# Tuning an antibody Fv against a TY-Chap protein

The target is the TY-Chap central domain-containing protein from Corynebacterium phoceense.

Target sequence (residues named without a prefix): MSNILEIKDKVQRWLMEDKNTGQVSLLPDGYRIINGNVPVHITFEERDGEDPYVLIRITALTVWDAPMTPESQAWLLEHNNDYIFGRFAIHTAHNDKLDRDVTAVLVEHLILGDTVDPDEFLNALYTVAIAGDSFDDEFIAQFGGEHYIDD

Starting Fv (heavy chain H: and light chain L:, each numbered sequentially): VH: EVQLVESGGGVVQPGRSLRLSCAASGFTFDDYDIHWVRQAPGKGPEWVAVIGGRDGSTHSADSVKGRFTISRDNSFNTLYLQMNSLGPEDTAVYYCARSERKRKYLIHAIYLDFWGQGTLVTVSS VL: QSVLTQPPSVSGAPGQRVTISCTGSSSKLHNYVFVHWYQQLPGRAPKLLIFDNDDRPSGVPDRFSGSKSGTSASLAITGLQTEDEAYYYCQSFDFRRLGLVFGGGTKVTVL

The predicted pose of the binder on its target:
């Protein structure tokens, strides 16, 4: 049996007690932290089946509407291992306002929520947030795209 | 009483090797990581390398990787810095310093709570 | 090697307040990064002065204080005394290179 509410409560406590996290706001399925130009989402996913479990997803929303050229794609591959935690995730979806596809570049890390401790969580959170903010500036300066503004 | 005493510094010619020692006492070695930090004349400190007290894992700055090797002998609470292929840019006072192993903030809360007095390395032709 | 940025010098009269700034790139200094401070008296090794942004070790007077906001950290010395004349260094952790990074240092001069 999954303890998603208990896991959410633990993570909230760790965020509120941490000197560096700052203000935390709510999402329908988790928490949101703004740090510099990069929003960071912490979401909780219950995985159903015979033995249900909870995943914690830490996502730095790094580049909005990223140009996907051979050069920018090669750059992403080259830098995908720059940090201990966090790997690029690329999502393309139709944008109704722009009436076209938009590609987002994210930095993500997944943690098994049922066994997480505060050191593991905070190390991953900090690294993903810092990586996202650093890559945001570096990618946009070289290839374009925009700072992410989460809706 | 915590002590960290460096030794082995001196004047060497470019291209030569030197081995520094750091004698540690007054604390449980396994509870701390030990760092080498150098300070060139008139400059701020520069981190060189670390060795983990419990697991013996090592990590070095890019500027010395492949040339410097950090090691330890836990029986005597002594650490070593083997420095090969020395150049003028390696001239500095070399300190050993410790950081407490804290599980809560492993990556982001590393600070050096005690420093040795340092040993001078001069690389000149 | 990457270096955190500090002013090279600051000065003040006895009893006054001085501040020292510390800035760096986002991989080295960030909302999520702890900043630590060291005092180095002439001819001596550095000594820990402030850790975890604003905590003082036992024996450090409360006229020394640290703060951090965004990508900038600051050390303040109030009630400046002649024995405070020293170099001061900030230090953080570089999450990309996985090593410690230091500032170039600030000389505090007591007039």
């Amino acid at each position: 049996m999954s303890n998603i509410l208990e896991i959410k409560d633990k993570v909230q406590r760790w965020l509120m007690e941490d000197k560096n996290t700052g203000q935390v706001s709510l999402l329908p399925d988790g928490y949101r932290i703004i740090n510099g130009n990069v929003p960071v989402h912490i979401t909780f996913e219950e995985r159903d089946g015979e033995d249900p479990y909870v995943l914690i997803r830490i996502t730095a929303l790094t580049v909005w509407d990223a140009p996907m050229t051979p050069e920018s794609q090669a750059w992403l591959l080259e830098h995908n291992n720059d940090y201990i935690f966090g790997r690029f995730a690329i999502h393309t979806a139709h944008n109704d306002k722009l009436d076209r596809d938009v590609t987002a570049v994210l930095v993500e890390h997944l943690i098994l929520g049922d066994t997480v401790d505060p050191d593991e969580f905070l190390n991953a959170l900090y690294t993903v947030a810092i990586a996202g903010d650093s890559f945001d500036d570096e990618f946009i300066a070289q290839f374009g795209g925009e700072h992410y503004i989460d809706d | 009483e915590v002590q960290l005493v460096e030794s082995g510094g001196g004047v060497v010619q470019p291209g030569r090797s030197l081995r520094l020692s750091c004698a540690a006492s007054g604390f449980t070695f396994d509870d701390y990581d030990i760092h080498w930090v150098r300070q060139a004349p008139g400059k701020g400190p520069e981190w060189v390398a670390v060795i983990g007290g419990r697991d013996g894992s090592t990590h070095s700055a890019d500027s010395v990787k492949g040339r410097f090797t950090i090691s330890r002998d836990n029986s005597f609470n002594t650490l070593y810095l083997q420095m090969n292929s020395l150049g003028p840019e390696d001239t500095a006072v070399y300190y050993c310093a410790r950081s407490e192993r804290k599980r809560k903030y492993l990556i982001h809360a590393i600070y050096l709570d005690f420093w040795g007095q340092g040993t001078l390395v001069t690389v000149s032709s | 090697q990457s270096v955190l940025t500090q002013p090279p010098s600051v000065s003040g009269a006895p009893g006054q307040r001085v501040t020292i700034s510390c800035t760096g790139s986002s991989s080295k200094l960030h909302n999520y990064v702890f900043v630590h401070w060291y005092q180095q008296l002439p001819g001596r090794a550095p000594k820990l002065l402030i850790f975890d942004n604003d905590d003082r070790p036992s024996g450090v007077p409360d006229r020394f204080s640290g703060s951090k906001s965004g990508t900038s950290a600051s050390l303040a010395i109030t009630g400046l005394q002649t024995e405070d004349e020293a170099y001061y260094y900030c230090q953080s952790f570089d999450f990309r290179r996985l090593g410690l990074v230091f500032g170039g240092g600030t000389k505090v001069t007591v007039l």

All structures and binding outcomes here are computed predictions, not measurements.

## H:H108Y and L:F95G

What happens when H:H108Y enlarges one ring and L:F95G removes another? The pair is predicted to boost binding and is carried forward.

H:H108 touched Y126 and hydrogen-bonded to N123. The tyrosine lies against Y126, T127 and I130, all previously contacted by L:F95, and hydrogen-bonds to T127. Glycine may make room for a ring that offers this helix both nonpolar surface and a hydroxyl.

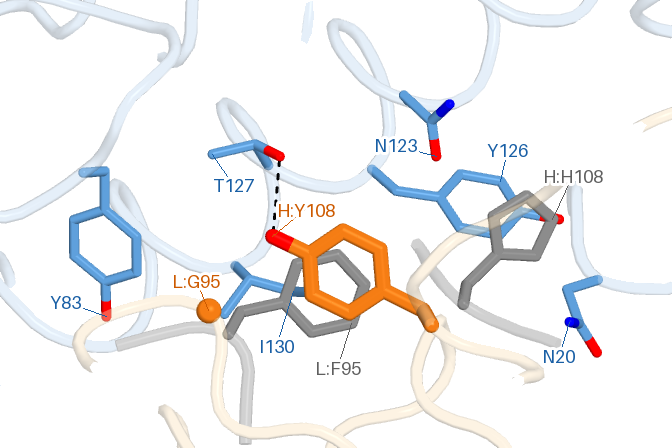
H:H108Y and L:F95G near Y83, N123, Y126, T127 and I130, with old side chains gray, new ones orange and target residues blue. Only one of the repeated predictions is pictured each time, with dashes for its possible hydrogen bonds; a bond that most other predictions lack is treated as absent in the text.

## L:N31P

How does a proline fare in the first light-chain loop? With L:N31P, computed binding goes up, and the mutation is kept.

Proline loses asparagine's hydrogen bond to N35 but still touches that residue. Nearby, L:H30 gains a hydrogen bond to the backbone of N35, and the L:Y32 backbone gains one to N20. The rigid ring may hold the loop in a favorable shape.

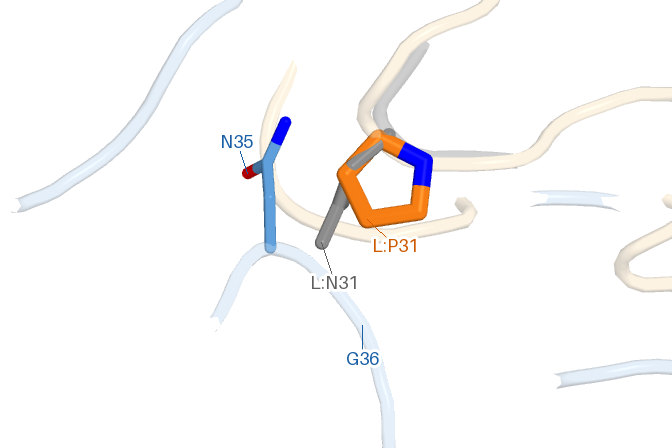
L:N31P beside target N35 and G36.

## H:Y105R

Does adding a positive charge through H:Y105R matter? It is predicted to be neutral, so tyrosine stays.

Tyrosine's backbone hydrogen-bonds to D119 and N123. Arginine keeps the bond to N123 and trades the other for a salt bridge with D119, apparently an even exchange.

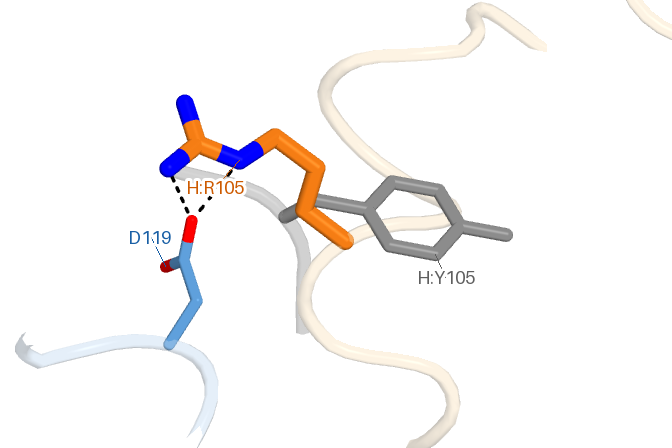
H:Y105R beside target D119.

## H:L106V and L:G95N

What if H:L106V shortens one side chain while L:G95N adds another? This step is predicted to weaken binding and is dropped.

Leucine rests against L122, N123 and Y126, whereas valine only grazes N123. Asparagine meets Y83, but the backbone bond from L:Y32 to N20 disappears. Lost hydrophobic contact is a plausible cause, though neither mutation is tested alone.

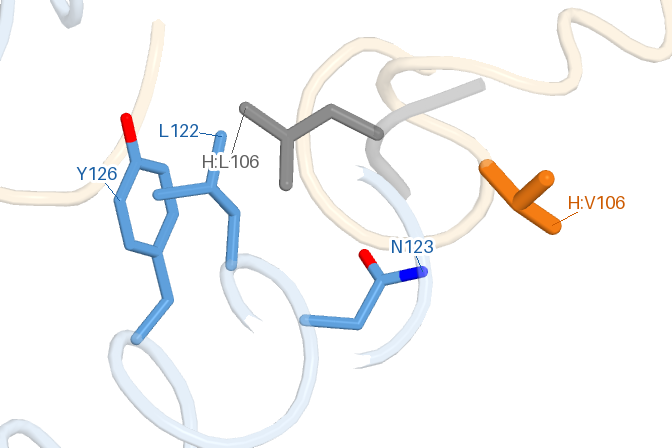
H:L106V with target L122, N123 and Y126.

## H:I107T, H:Y108F and L:Y32R

How do H:I107T, H:Y108F and L:Y32R work together? Computed binding goes down sharply, and all three are discarded.

The complex cannot be modelled reliably, so the new contacts are unknown. The mutations remove the H:Y108 hydroxyl that bonds to T127 and put a charge where L:Y32 nestles among L125, Y126, A129 and I130. Either could be costly, and H:I107T may contribute too.

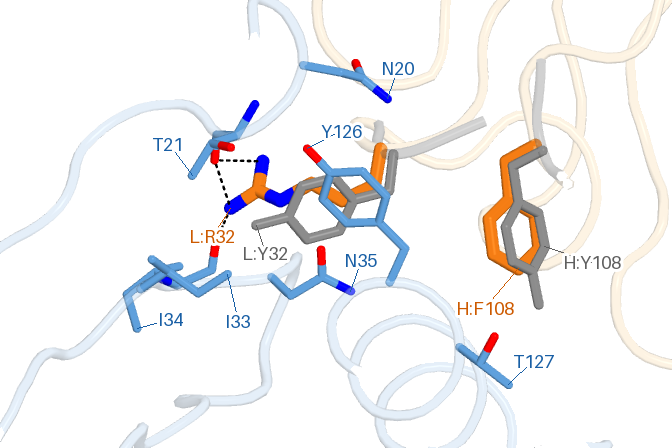
L:Y32R and H:Y108F with target N20, T21, N35, Y126 and T127.

## H:I107L and L:R96K

What comes of two conservative swaps, H:I107L and L:R96K? Together they are predicted to diminish binding, and neither is kept.

H:L107 preserves the backbone bond to N123. L:R96 forms salt bridges with both D82 and E138, but lysine holds only D82, and L:Y32 also loses touch with I130. Arginine's broad charged group may be better at spanning the two acids.

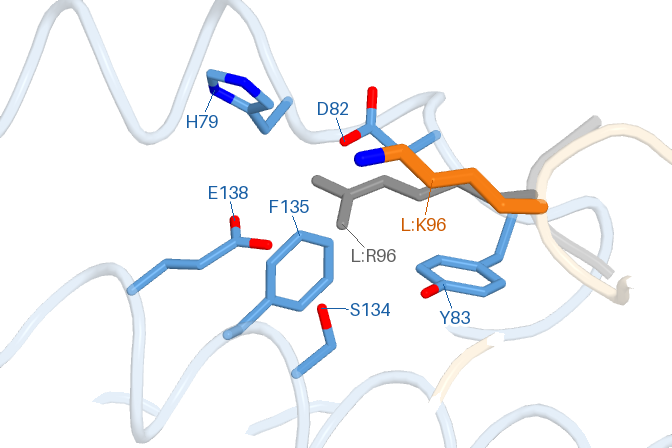
L:R96K with target H79, D82, Y83, S134 and E138.

## H:Y105F and L:Y32T

What follows when H:Y105F and L:Y32T replace two tyrosines? The combination is predicted to be deleterious and is set aside.

H:F105 retains both backbone bonds. Threonine still reaches N35 and Y126 but gives up T21, L125, A129 and I130, making the smaller light-chain residue the likelier cause.

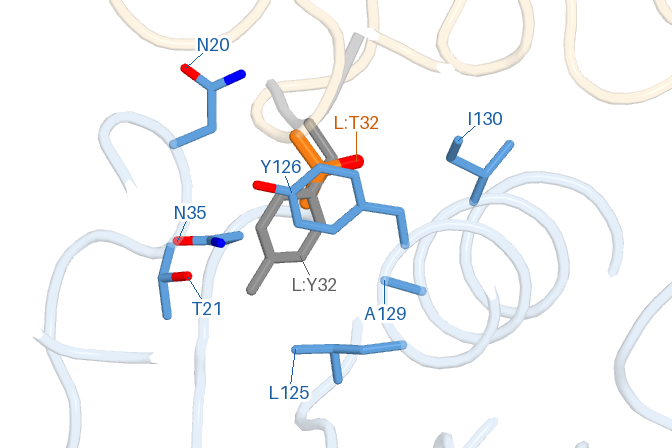
L:Y32T among target T21, N35, L125, Y126, A129 and I130.

## L:F34Y, L:G95F and L:L98I

What if L:G95F restores the original phenylalanine, alongside L:F34Y and L:L98I? This step is predicted to weaken binding greatly, so the best design so far stands.

L:Y34 and L:I98 keep their predecessors' contacts. L:F95 returns to Y83, Y126, T127 and I130, while H:Y108 loses I130, L:Y32 its hydrogen bond to T21, and L:H30 its bond to N35. The rings of L:F95 and H:Y108 may compete for one patch and disturb their neighbors.

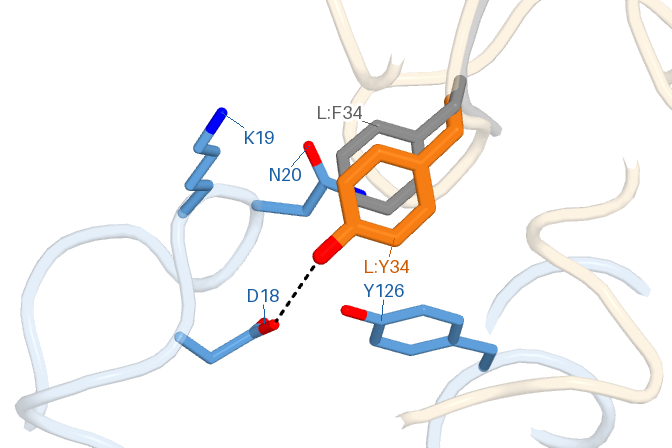
L:F34Y with target D18, K19, N20 and Y126.

## H:Y108L, L:D55W and L:R96V

How does the design take three hydrophobic replacements, H:Y108L, L:D55W and L:R96V? They are predicted to be strongly deleterious and are left behind.

No dependable structure emerges. The new side chains cannot, however, reproduce the hydrogen bond from H:Y108 to T127, or the salt bridges from L:D55 to K19 and from L:R96 to D82 and E138. Those combined losses may explain the drop.

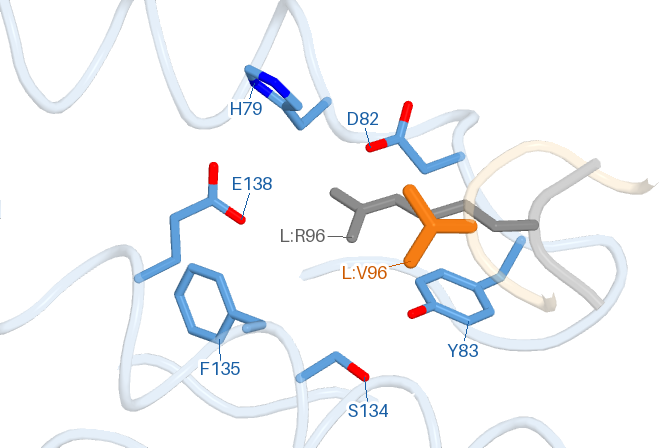
L:R96V with target H79, D82, Y83, S134 and E138.

## H:Y105H and L:Y32D

Where does pairing H:Y105H with L:Y32D lead? Computed binding goes down, and both tyrosines stay.

Histidine keeps the backbone bond to N123 but not to D119. Aspartate hydrogen-bonds to N35 and touches Y126, abandoning the rest of tyrosine's broad footprint. A short, charged side chain probably suits this partly nonpolar surface poorly.

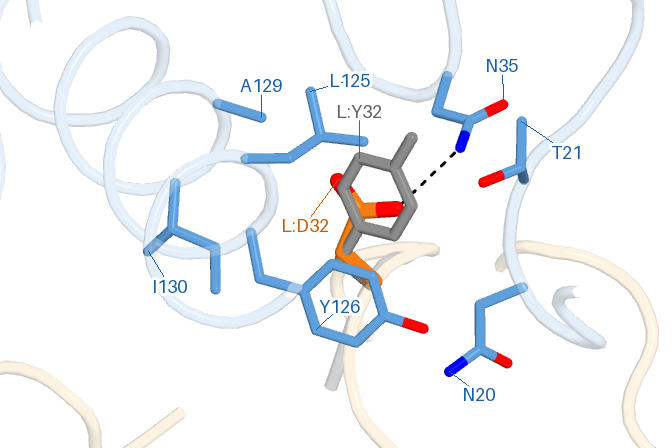
L:Y32D among target T21, N35, L125, Y126, A129 and I130.

## H:K104R, H:L106I and L:F34D

What do H:K104R, H:L106I and L:F34D do in combination? They are predicted to strengthen binding and join the best design so far.

Where lysine simply touched D119, arginine forms a salt bridge and also reaches P118. Isoleucine keeps L122 and Y126 but lets go of N123. Aspartate exchanges ring contacts with K19, N20 and Y126 for a hydrogen bond to N20. The new polar pairings may help, though some hydrogen bonds vanish elsewhere and no single mutation can be credited.

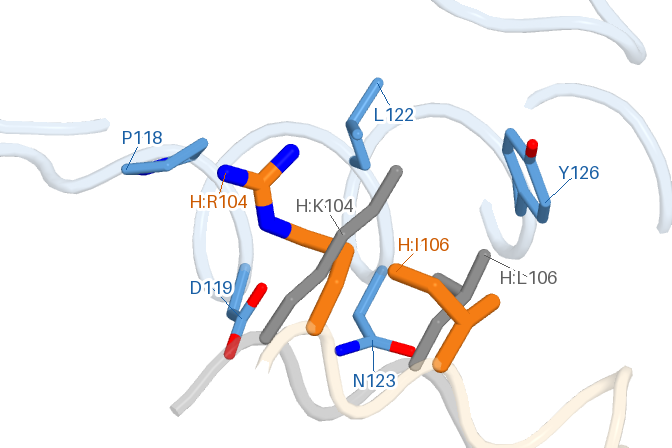
H:L106I and H:K104R with target P118, D119, L122, N123 and Y126.

## H:R104N

What is the effect of replacing that arginine through H:R104N? Computed binding is about unchanged, and arginine remains.

Asparagine only brushes D119, losing the salt bridge and the P118 contact. This suggests that the bridge was not the main source of the previous gain.

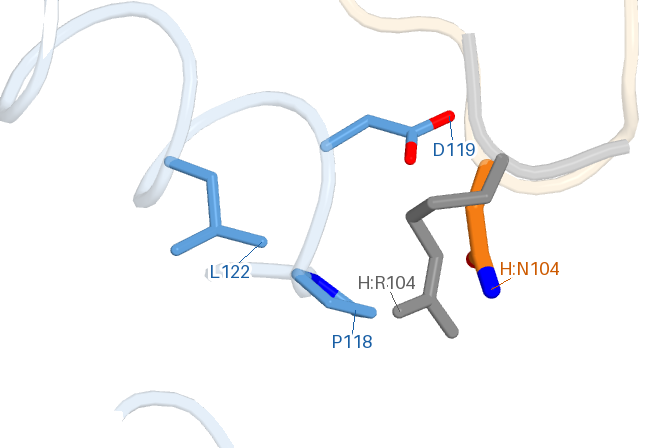
H:R104N near target P118, D119 and L122.

## L:Y32V

Can a small hydrophobic residue stand in for tyrosine in L:Y32V? The mutation is predicted to diminish binding and is not retained.

Valine contacts N20, Y126 and I130 but loses N35, L125, A129 and the hydrogen bond to T21. This lone change agrees with the threonine and aspartate steps, and arginine's length brought no rescue either. The site appears to favor tyrosine's broad ring and hydroxyl.

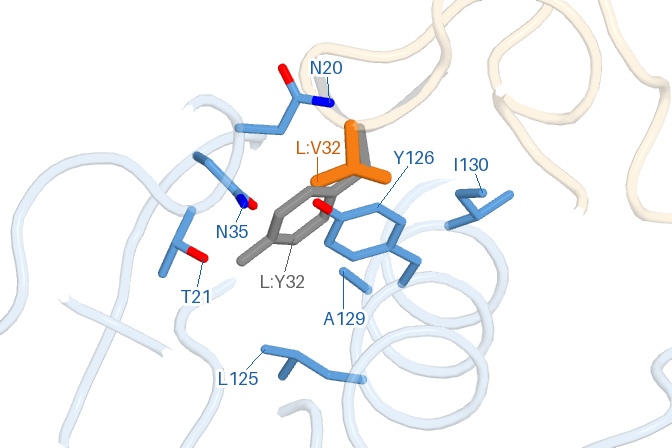
L:Y32V among target N20, T21, N35, L125, Y126, A129 and I130.

## L:D52N

Does removing a negative charge with L:D52N make a difference? It is predicted to be neutral, and aspartate stays.

Both residues make only glancing contact with K19, so there seems to be little to lose.

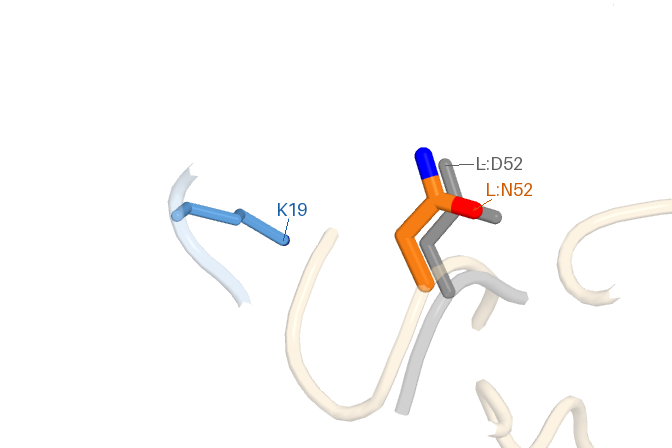
L:D52N near target K19.

## L:D52E

What about lengthening the same acid with L:D52E? Computed binding holds roughly level, so the mutation is not adopted.

Glutamate reaches K19 and forms a salt bridge. The contacts do not explain the lack of gain, though shedding water and ordering flexible side chains can offset such an attraction.

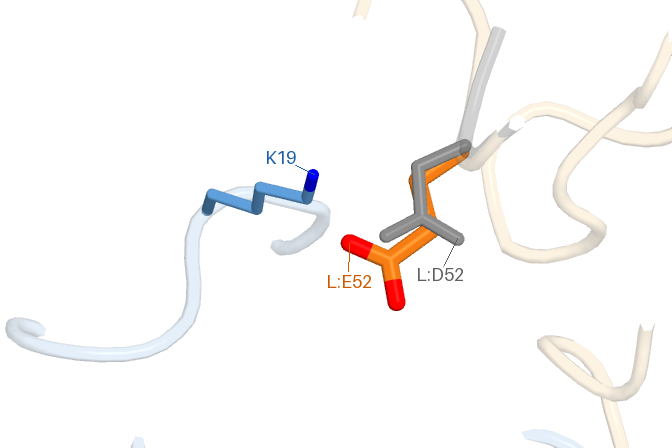
L:D52E near target K19.

## The final design and what the target favors

The overall best design carries H:K104R, H:L106I, H:H108Y, L:N31P, L:F34D and L:F95G. It is predicted to bind far better than the starting Fv, with a confidently modelled interface.

Final sequence: VH: EVQLVESGGGVVQPGRSLRLSCAASGFTFDDYDIHWVRQAPGKGPEWVAVIGGRDGSTHSADSVKGRFTISRDNSFNTLYLQMNSLGPEDTAVYYCARSERKRRYIIYAIYLDFWGQGTLVTVSS VL: QSVLTQPPSVSGAPGQRVTISCTGSSSKLHPYVDVHWYQQLPGRAPKLLIFDNDDRPSGVPDRFSGSKSGTSASLAITGLQTEDEAYYYCQSFDGRRLGLVFGGGTKVTVL

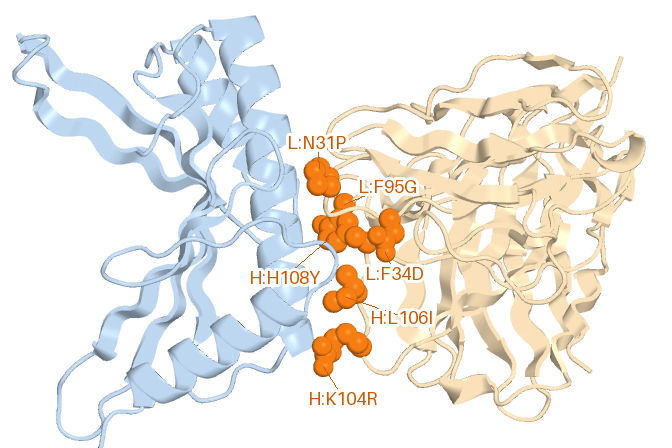
The final complex, with the target pale blue, the binder pale orange and side chains that differ from the start as orange spheres.

The predictions favor two tyrosines around target Y126 and I130: L:Y32, hydrogen-bonded to T21, and H:Y108, hydrogen-bonded to T127, with L:G95 apparently leaving it room. Around them, they favor proline at L:31 against N35, leucine or isoleucine at H:106 against L122 and Y126, and arginine at L:96 spanning D82 and E138. The backbones of H:105 and H:107 hold D119 and N123, while L:H30 bonds to D133. Of these preferences, only L:P31 and L:Y32 rest on single mutations.

Extra salt bridges to D119 or K19 bring little predicted benefit. The predictions argue against shrinking or charging L:Y32 and, more tentatively, against refilling L:95, shortening H:106 to valine, or replacing H:Y108 or L:R96.